# Reading a minibinder interface through its substitutions

The surface this binder covers is mostly helical, with nonpolar side chains, several charged residues and neighboring loops. It belongs to a DNA-binding domain-containing protein from Pseudomonadota.

Target sequence: MSPDAMAFTAYQSAFAARIRAPRGAPLPLGAPARRMRVYEELLFNNLEGFLLACYPITREILGVQAWRRTVRRFFIECRCPSPWFRDLPKTFLDWIEPEAAGLFPSRPWLAEFMHYEWLELDVFIAPDEVERARIDPQGDLLTGRPALAPGARLACYRYPVHRIGPARPPEAAAATPYCYLLFRDDADAVRFILLNPLAAHLIALLRTHSCSGREALARLAGETRPENFFTYLTAGEGLLREMRAQGAVLGTWSET

Starting binder, 81 residues: EVEVETETEGNVTLSRRRITSDDSTPTVYIYRFKSDDGNDDNDLYIIIIEEKVKGKTTYRVFIFPSNSGFFFFFFLLVVEN

Structure prediction before any mutation:
């Protein structure tokens, strides 16, 4: 095979198009058909395997045959190819979310469960941008600005995705969402915490605002209108202390 | 329930995922090799998928350089009985 027959980028595009849809795309210049069929099978198996690394429980739920048909359809239909292989699991998820009702009508929870599976990988590979020298691990969580662990993500689902599995009964959607905090602890382990509603709202505010714990709780108190604000602050501080004990909160940011 | 076991030795972090049922669902191992420069875009990842099919154990191995404009990977299939 000679890349000299075409520009490297154009050759890559033609090769990828053929792999995605072997019957519908022209062969790249200089590639024999027999050798191309071997490459097509190897590339599909690699891409399917990488998706499997992210979605092993989804594959078990669907079964091997349904899984492979779905992956093949995605490979044919995907219109937003990133050249970055690490983006493929999210691209697959984004493709499946609008298609899930048609493809899996008996599994309305599937897209949320796949998002939950994907999120573990996304948190594991997230950059660690936390400058720990600027964090006081003993800082006051109410007066200081709490610092979240690297990769911290809040995910809220209608379905209890932590209970979904291959041999599990179907789950119904809940009136109140199930919210999870994912983060990396100090050993780089991805941790999952199911949050009560106060903790979920508190984390949501701390992720989106540069504020103290007291300021976040005061804002939530304006919404919830607690009967005793002191008791409310004590409960909120307890949640923040628990999150620090679990490694989700590292301490407070130092003033600079 | 997904079990995640994490082990760190120097610059290497192992994360292992498996289903807690007794089915033969794939075990996924993800190795993260942190770069010396603190730039997470330079971290190297190795992913190993271990799967038992009809009593045979198979492995699929993926290697991801973290700073390439393309994904370049080596696929290594190792079958053990």
């Amino acid at each position: 095979m000679s890349p000299d027959a075409m520009a490297f980028t154009a050759y890559q595009s033609a090769f990828a198009a053929r792999i995605r849809a072997p019957r519908g795309a022209p062969l790249p210049l200089g590639a024999p058909a027999r050798r191309m069929r071997v490459y097509e099978e190897l590339l599909f198996n690699n891409l399917e395997g990488f998706l499997l690394a992210c979605y092993p429980i989804t594959r078990e739920i669907l079964g091997v045959q349904a899984w492979r048909r779905t992956v093949r359809r995605f490979f044919i239909e995907c219109r937003c190819p990133s050249p970055w292989f690490r983006d493929l699991p999210k691209t697959f998820l984004d493709w499946i979310e609008p298609e899930a009702a048609g493809l899996f009508p008996s599994r309305p929870w599937l897209a949320e469960f796949m998002h939950y599976e994907w999120l573990e990988l996304d948190v594991f590979i997230a950059p660690d941008e936390v400058e720990r020298a600027r964090i006081d691990p003993q800082g006051d969580l109410l007066t200081g600005r709490p610092a979240l662990a690297p990769g911290a993500r809040l995910a809220c689902y209608r379905y209890p995705v932590h209970r979904i599995g291959p041999a599990r009964p179907p789950e119904a959607a809940a009136a109140t969402p199930y919210c999870y905090l994912l983060f990396r602890d100090d050993a780089d382990a991805v941790r999952f915490i199911l949050l009560n509603p106060l903790a979920a709202h508190l984390i949501a505010l701390l992720r989106t605002h540069s504020c103290s714990g007291r300021e976040a709780l005061a804002r939530l108190a304006g919404e919830t209108r607690p009967e005793n604000f002191f008791t409310y602050l004590t409960a909120g501080e307890g949640l923040l202390r628990e999150m620090r004990a679990q490694g989700a909160v590292l301490g407070t940011w130092s003033e600079t | 329930e997904v079990e995640v076991e994490t082990e760190t030795e120097g610059n290497v972090t192992l994360s292992r995922r498996r289903i807690t049922s007794d089915d033969s669902t794939p075990t996924v191992y993800i190795y993260r090799f942190k770069s010396d420069d603190g730039n997470d875009d330079n971290d190297l990842y190795i992913i190993i998928i271990e799967e038992k099919v009809k009593g045979k154990t198979t492995y699929r191995v993926f290697i991801f350089p973290s700073n390439s404009g393309f994904f370049f990977f080596f696929f290594l299939l190792v079958v053990e009985n």

The binder lays a five-stranded sheet across target residues including F50, A53 and F124. All structures and outcomes here are computed, and none has been tested by experiment. Each trial is compared with the parent, the best design up to that point.

## Trial 1: Y45E and N67L

Would we expect the Y45E, N67L variant to bind better or worse than the parent?

Prediction: Worse; binding drops. In the parent, binder Y45 rests against target F124 and I125, while N67 only grazes target R86. The variant cannot be placed reliably. Putting a charge against nonpolar side chains is a plausible cause, though neither substitution is tested alone.

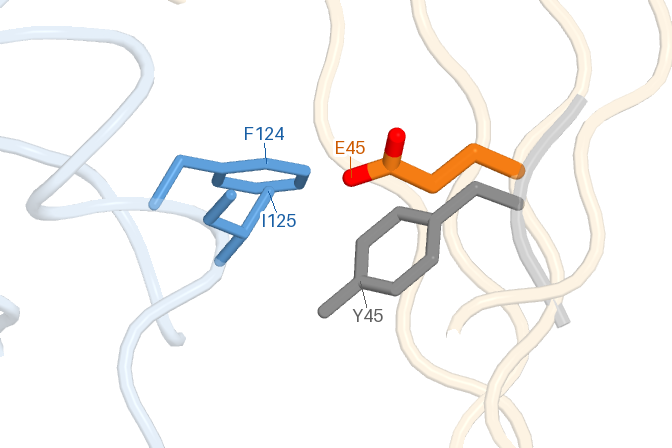
Y45E overlaid on the parent's pose near target F124 and I125, with the old side chain gray, the new one orange and target residues blue. Here and below, any dashes link polar atoms that lie close in one sampled model; the text counts only contacts that most of the models share.

## Trial 2: R17L

Is predicted binding enhanced by R17L?

Prediction: No, diminished. Binder R17, on strand 2, forms salt bridges with target E117 and E120 and hydrogen-bonds to the backbone of C54. Leucine's side chain can do neither, which probably explains why no dependable pose emerges.

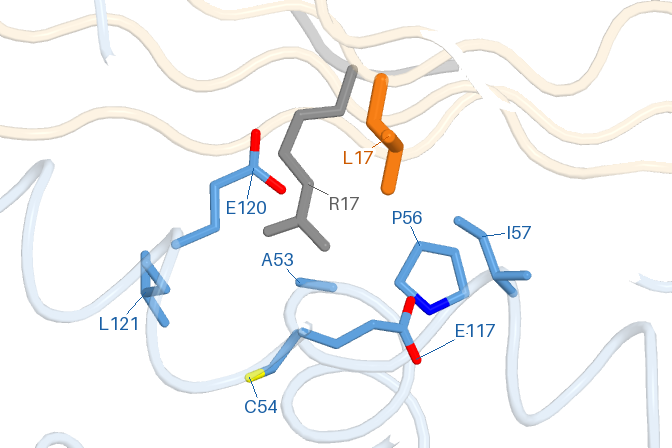
R17L beside target C54, E117 and E120.

## Trial 3: P26L and S66A

How does the P26L, S66A variant stack up against the parent?

Prediction: Ahead of it. On strand 3, binder P26 touches target L52, whereas leucine reaches P56 as well. Position 66 keeps its backbone hydrogen bond to target R86. The wider nonpolar contact may help, but the credit cannot be divided. Both substitutions enter the parent.

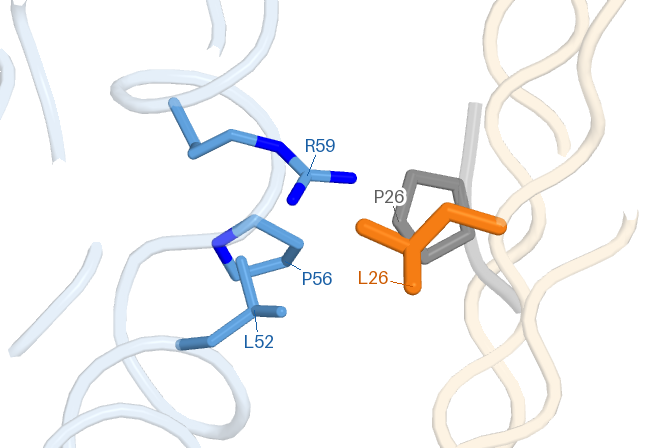
P26L beside target L52, P56 and R59.

## Trial 4: R32E and R60Y

Are R32E and R60Y likely to improve, impair or maintain binding?

Prediction: They likely impair it severely. Binder R32 hydrogen-bonds to the backbone of target F124 and A126, and binder R60 pairs with target E48. Glutamate cannot donate those hydrogen bonds, and tyrosine cannot form the salt bridge. Either loss could leave the pose as uncertain as it is.

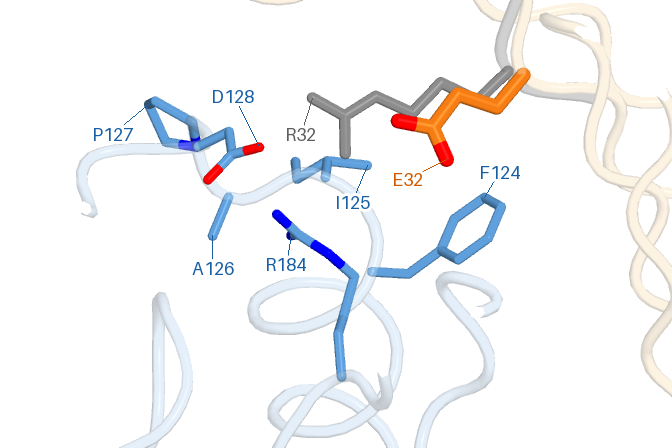
R32E overlaid on the parent's pose near target F124, A126 and R184.

## Trial 5: I49V and E51I

Weaker or stronger: the modelled binder with I49V and E51I?

Prediction: Much weaker. On strand 4, binder I49 covers target G49 and A53, and E51 pairs with target R59. One substitution shortens a packing side chain and the other removes a charge. With no trustworthy pose, we cannot say which matters more.

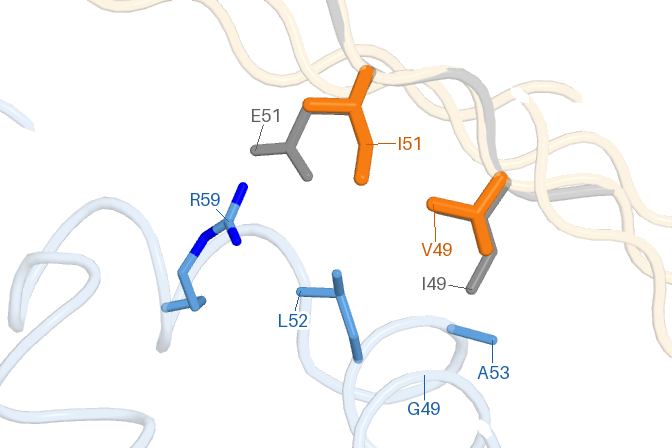
I49V and E51I overlaid on the parent's pose near target G49, A53 and R59.

## Trial 6: N67M and F73Y

Should N67M with F73Y bind better or worse than the parent?

Prediction: Neither, it is about the same. Binder M67 brushes target R86 as asparagine does. Binder F73 lies against target L43, N46 and F85, while tyrosine finds no lasting contact, suggesting that this loop contact is dispensable. The parent stays.

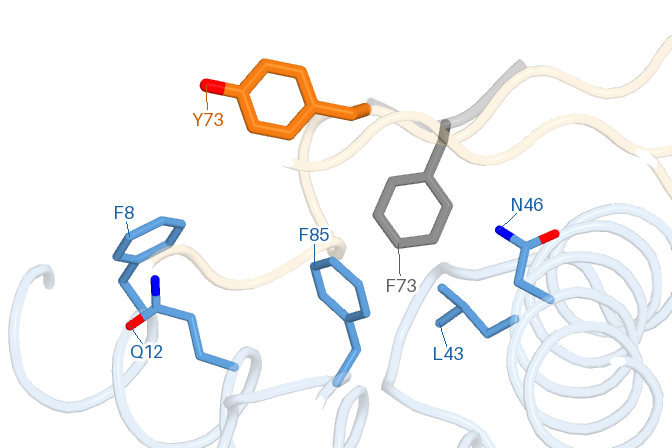
F73Y near target L43, N46 and F85.

## Trial 7: D40S

Does D40S enhance predicted binding?

Prediction: Yes, it does. Binder loop residue D40 hydrogen-bonds to the backbone of target D128; serine instead sits against P127. Binder R32 also gains contact with target I125. Removing a negative charge near target D128 and E129 may relieve repulsion. D40S is carried forward.

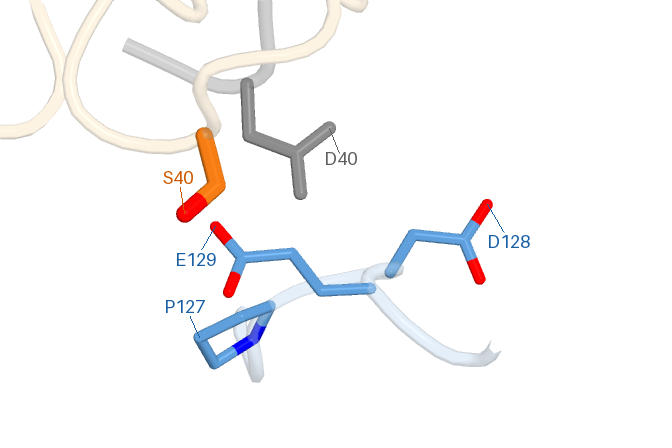
D40S beside target P127, D128 and E129.

## Trial 8: F71I

Where does F71I stand against the parent?

Prediction: Roughly level. Binder F71 has no persistent target contact, while isoleucine nestles against target F50 and F85. Binder F64 loses its hold on F85, however, so the loop may simply trade one contact for another. F71I is not kept.

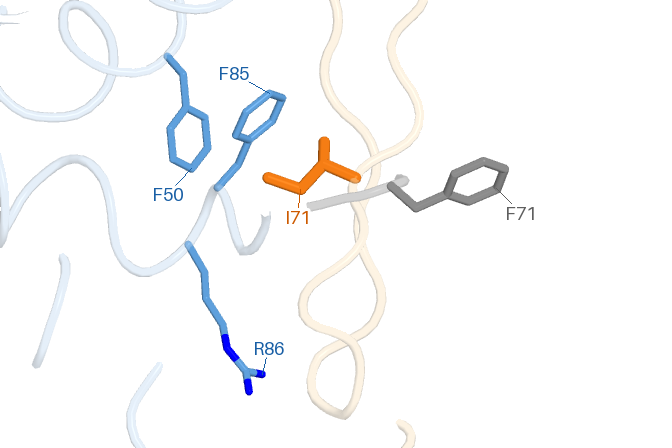
F71I near target F50 and F85, with the parent overlaid on the new pose.

## Trial 9: T8E and R17Q

What is your estimate for T8E with R17Q: improved, impaired or maintained binding?

Prediction: Likely impaired, and heavily. Binder T8 hydrogen-bonds to the backbone of target A187, and R17 pairs with target E117 and E120. The variant has no convincing pose. Glutamine, like leucine, lacks the positive charge those glutamates seem to need, though T8E may contribute.

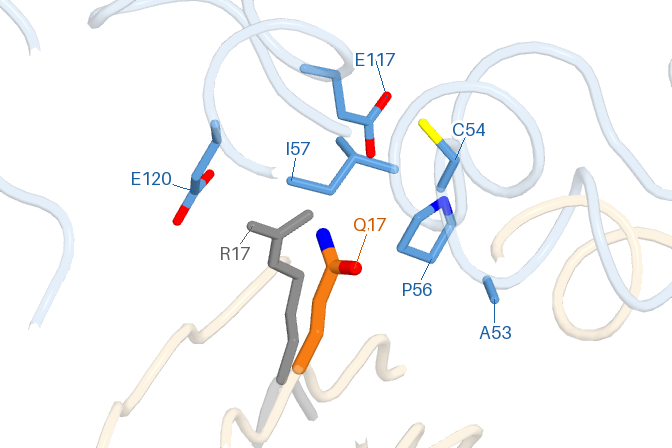
R17Q overlaid on the parent's pose near target E117 and E120.

## Trial 10: S40I

Is the binder with S40I expected to be weaker or stronger?

Prediction: Weaker. Serine and isoleucine both touch target P127, so the contacts do not explain the drop. Perhaps this binder loop prefers a small, uncharged residue to either an acid or a bulky nonpolar one.

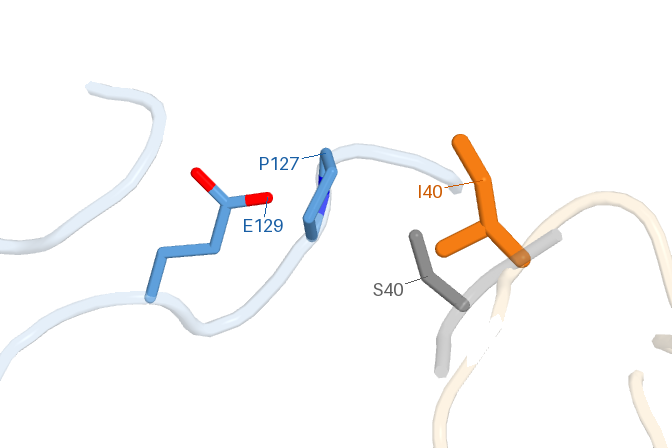
S40I beside target P127 and E129.

## Trial 11: T13I and I47R

Would the T13I, I47R variant be predicted to bind better or worse?

Prediction: Far worse, with no credible pose. Binder T13 touches target F124 and hydrogen-bonds to D188, while binder I47 lies on target F50 and A53. Losing the hydroxyl may hurt, as may forcing a long, charged side chain onto a nonpolar patch.

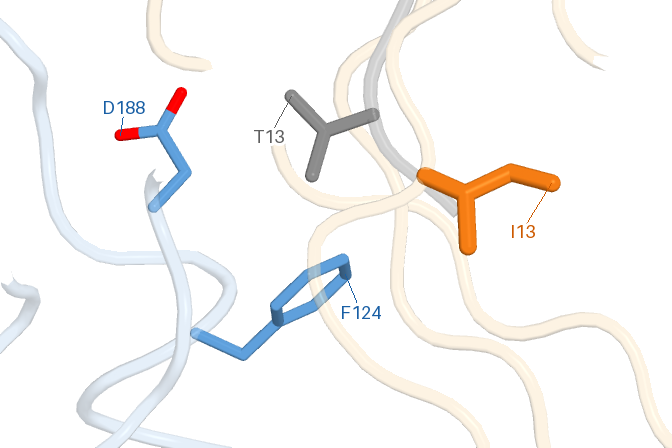
T13I overlaid on the parent's pose near target F124 and D188.

## Trial 12: I30V and E51Q

Is modelled binding enhanced by I30V with E51Q?

Prediction: No, diminished. Valine at binder position 30 keeps isoleucine's contact with target F124 and adds L121. Glutamine at 51 only skims target R59, where glutamate forms a salt bridge. That loss is the more visible explanation and fits trial 5, but neither trial isolates it.

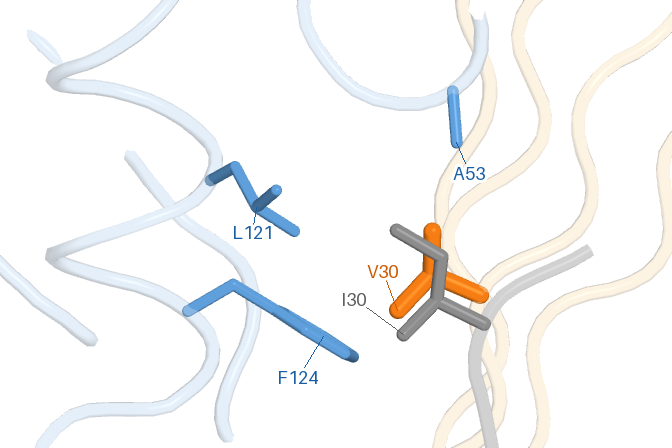
I30V near target A53, L121 and F124.

## Trial 13: L26I and L76P

How do L26I and L76P compare with the parent?

Prediction: Roughly level. Binder I26 keeps target L52 but lets go of P56, while P76 settles against target N46, which leucine scarcely reaches. The effects may cancel, or both may be small. Neither is retained.

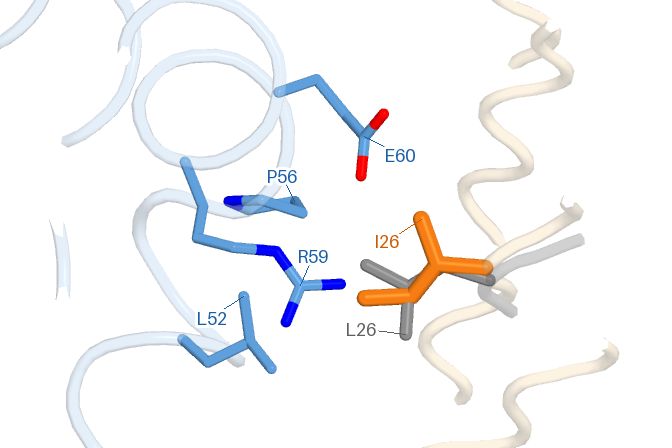
L26I beside target L52 and P56.

## Trial 14: V2I

Is V2I likely to improve, impair or maintain binding?

Prediction: It likely maintains it. On strand 1, binder V2 touches target I57, and isoleucine also reaches P166. The extra methyl group apparently adds little here, and valine stays.

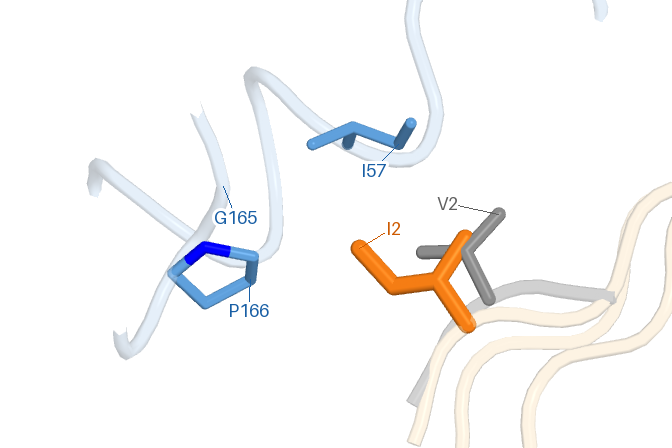
V2I near target I57 and P166.

## Trial 15: L26F and S68R

Weaker or stronger in the model: L26F with S68R?

Prediction: Much weaker. Phenylalanine at binder position 26 keeps target L52 and P56 and adds R59. Binder S68 lightly touches target W84 and F85, whereas arginine makes no stable contact. These shifts do not account for so large a drop; either larger side chain might fit poorly.

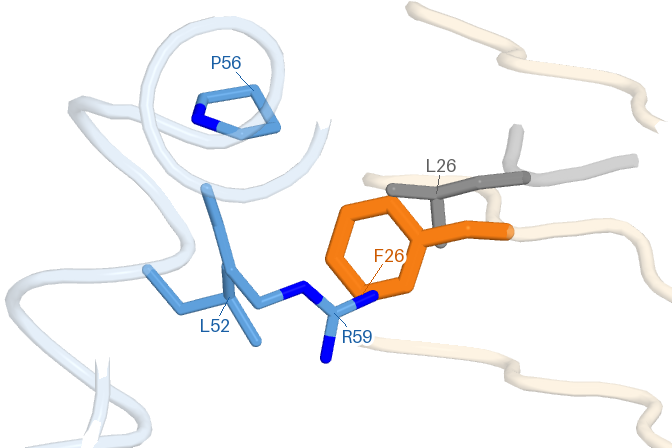
L26F beside target L52, P56 and R59.

## Trial 16: S15R and G69P

Do we expect better or worse binding from S15R with G69P?

Prediction: Better; binding improves. Arginine at binder position 15 keeps serine's contact with target F124 and adds a salt bridge to E120. Proline at 69 presses against target P83 and W84, which glycine hardly meets, and may stiffen the loop. Either could supply the gain, and both join the parent.

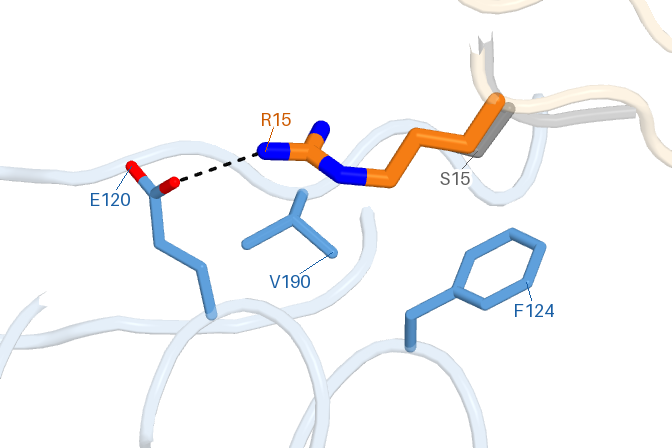
S15R beside target E120 and F124.

## Trial 17: R60D

Does R60D enhance computed binding?

Prediction: No, it is greatly diminished. Binder R60, on strand 5, pairs with target E48 despite the nearby positive charge of target R59. Aspartate holds no consistent contact and may be repelled by E48. Tyrosine in trial 4 also gives up this salt bridge, so the charge appears important.

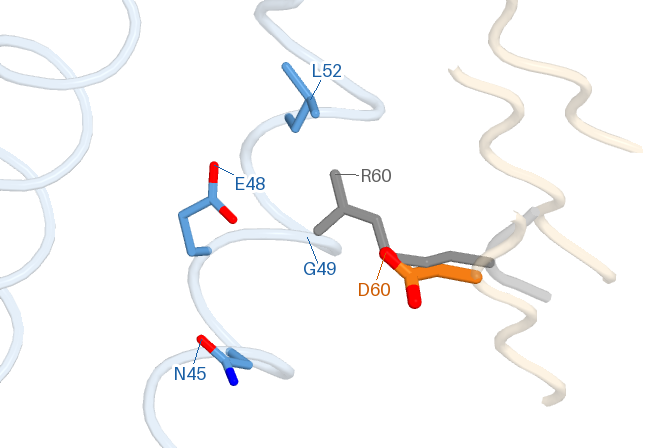
R60D near target N45 and E48.

## Trial 18: I30A and F71I

How does the I30A, F71I variant stack up against the parent?

Prediction: Far behind it. Binder A30 still touches target F124, but with much less side chain than isoleucine. Position 71 moves from target P83 to F50 and F85, and binder F70 loses its packing and backbone hydrogen bond with P83. F71I alone is neutral in trial 8, which points toward I30A, although the loop has since acquired P69.

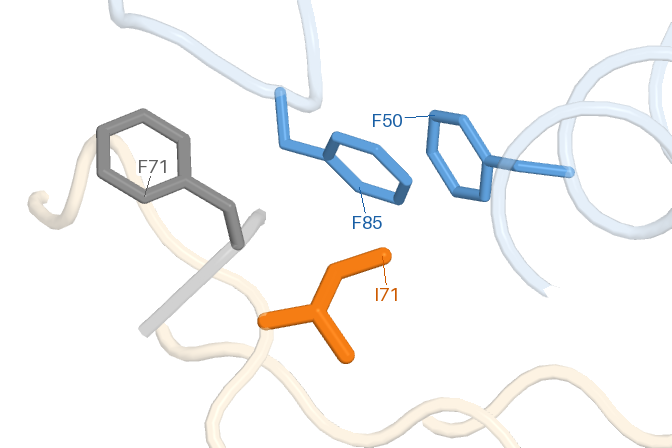
F71I near target F50 and F85, with the parent overlaid on the new pose.

## What the target wants from a binder

The best design is the variant from trial 16, carrying S15R, P26L, D40S, S66A and G69P. It is predicted to bind far better than the starting binder, with a confidently modelled interface.

Final sequence: EVEVETETEGNVTLRRRRITSDDSTLTVYIYRFKSDDGNSDNDLYIIIIEEKVKGKTTYRVFIFPANSPFFFFFFLLVVEN

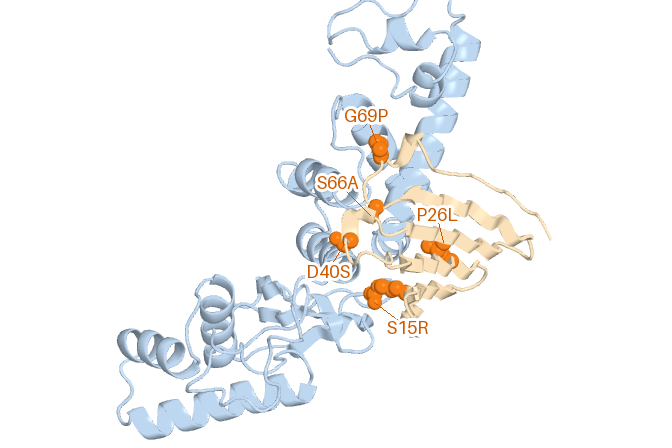
The final complex, with the target pale blue, the binder pale orange and side chains that differ from the start as orange spheres.

The predictions favor a nonpolar center. Binder I30 and Y45 cover target F124 and I125, while I47, I49, F62 and F64 cover the region around target G49, F50 and A53. Variants that shrink or charge residues here fare poorly, though always alongside another substitution.

Around that center, they favor complementary charges. The clearest cases are binder R17, facing target E117, and binder R60, facing target E48. Paired substitutions lend less direct support to binder R15 at target E120, E51 at target R59, and R32 against the target backbone at F124 and A126.

Elsewhere, the favored designs have a medium aliphatic residue at binder position 26, serine at 40 and proline at 69, while positions 2 and 73 tolerate conservative changes. The models argue against removing the arginines at 17 and 60, placing an acid or bulky nonpolar residue at 40, and assuming that every added contact strengthens binding.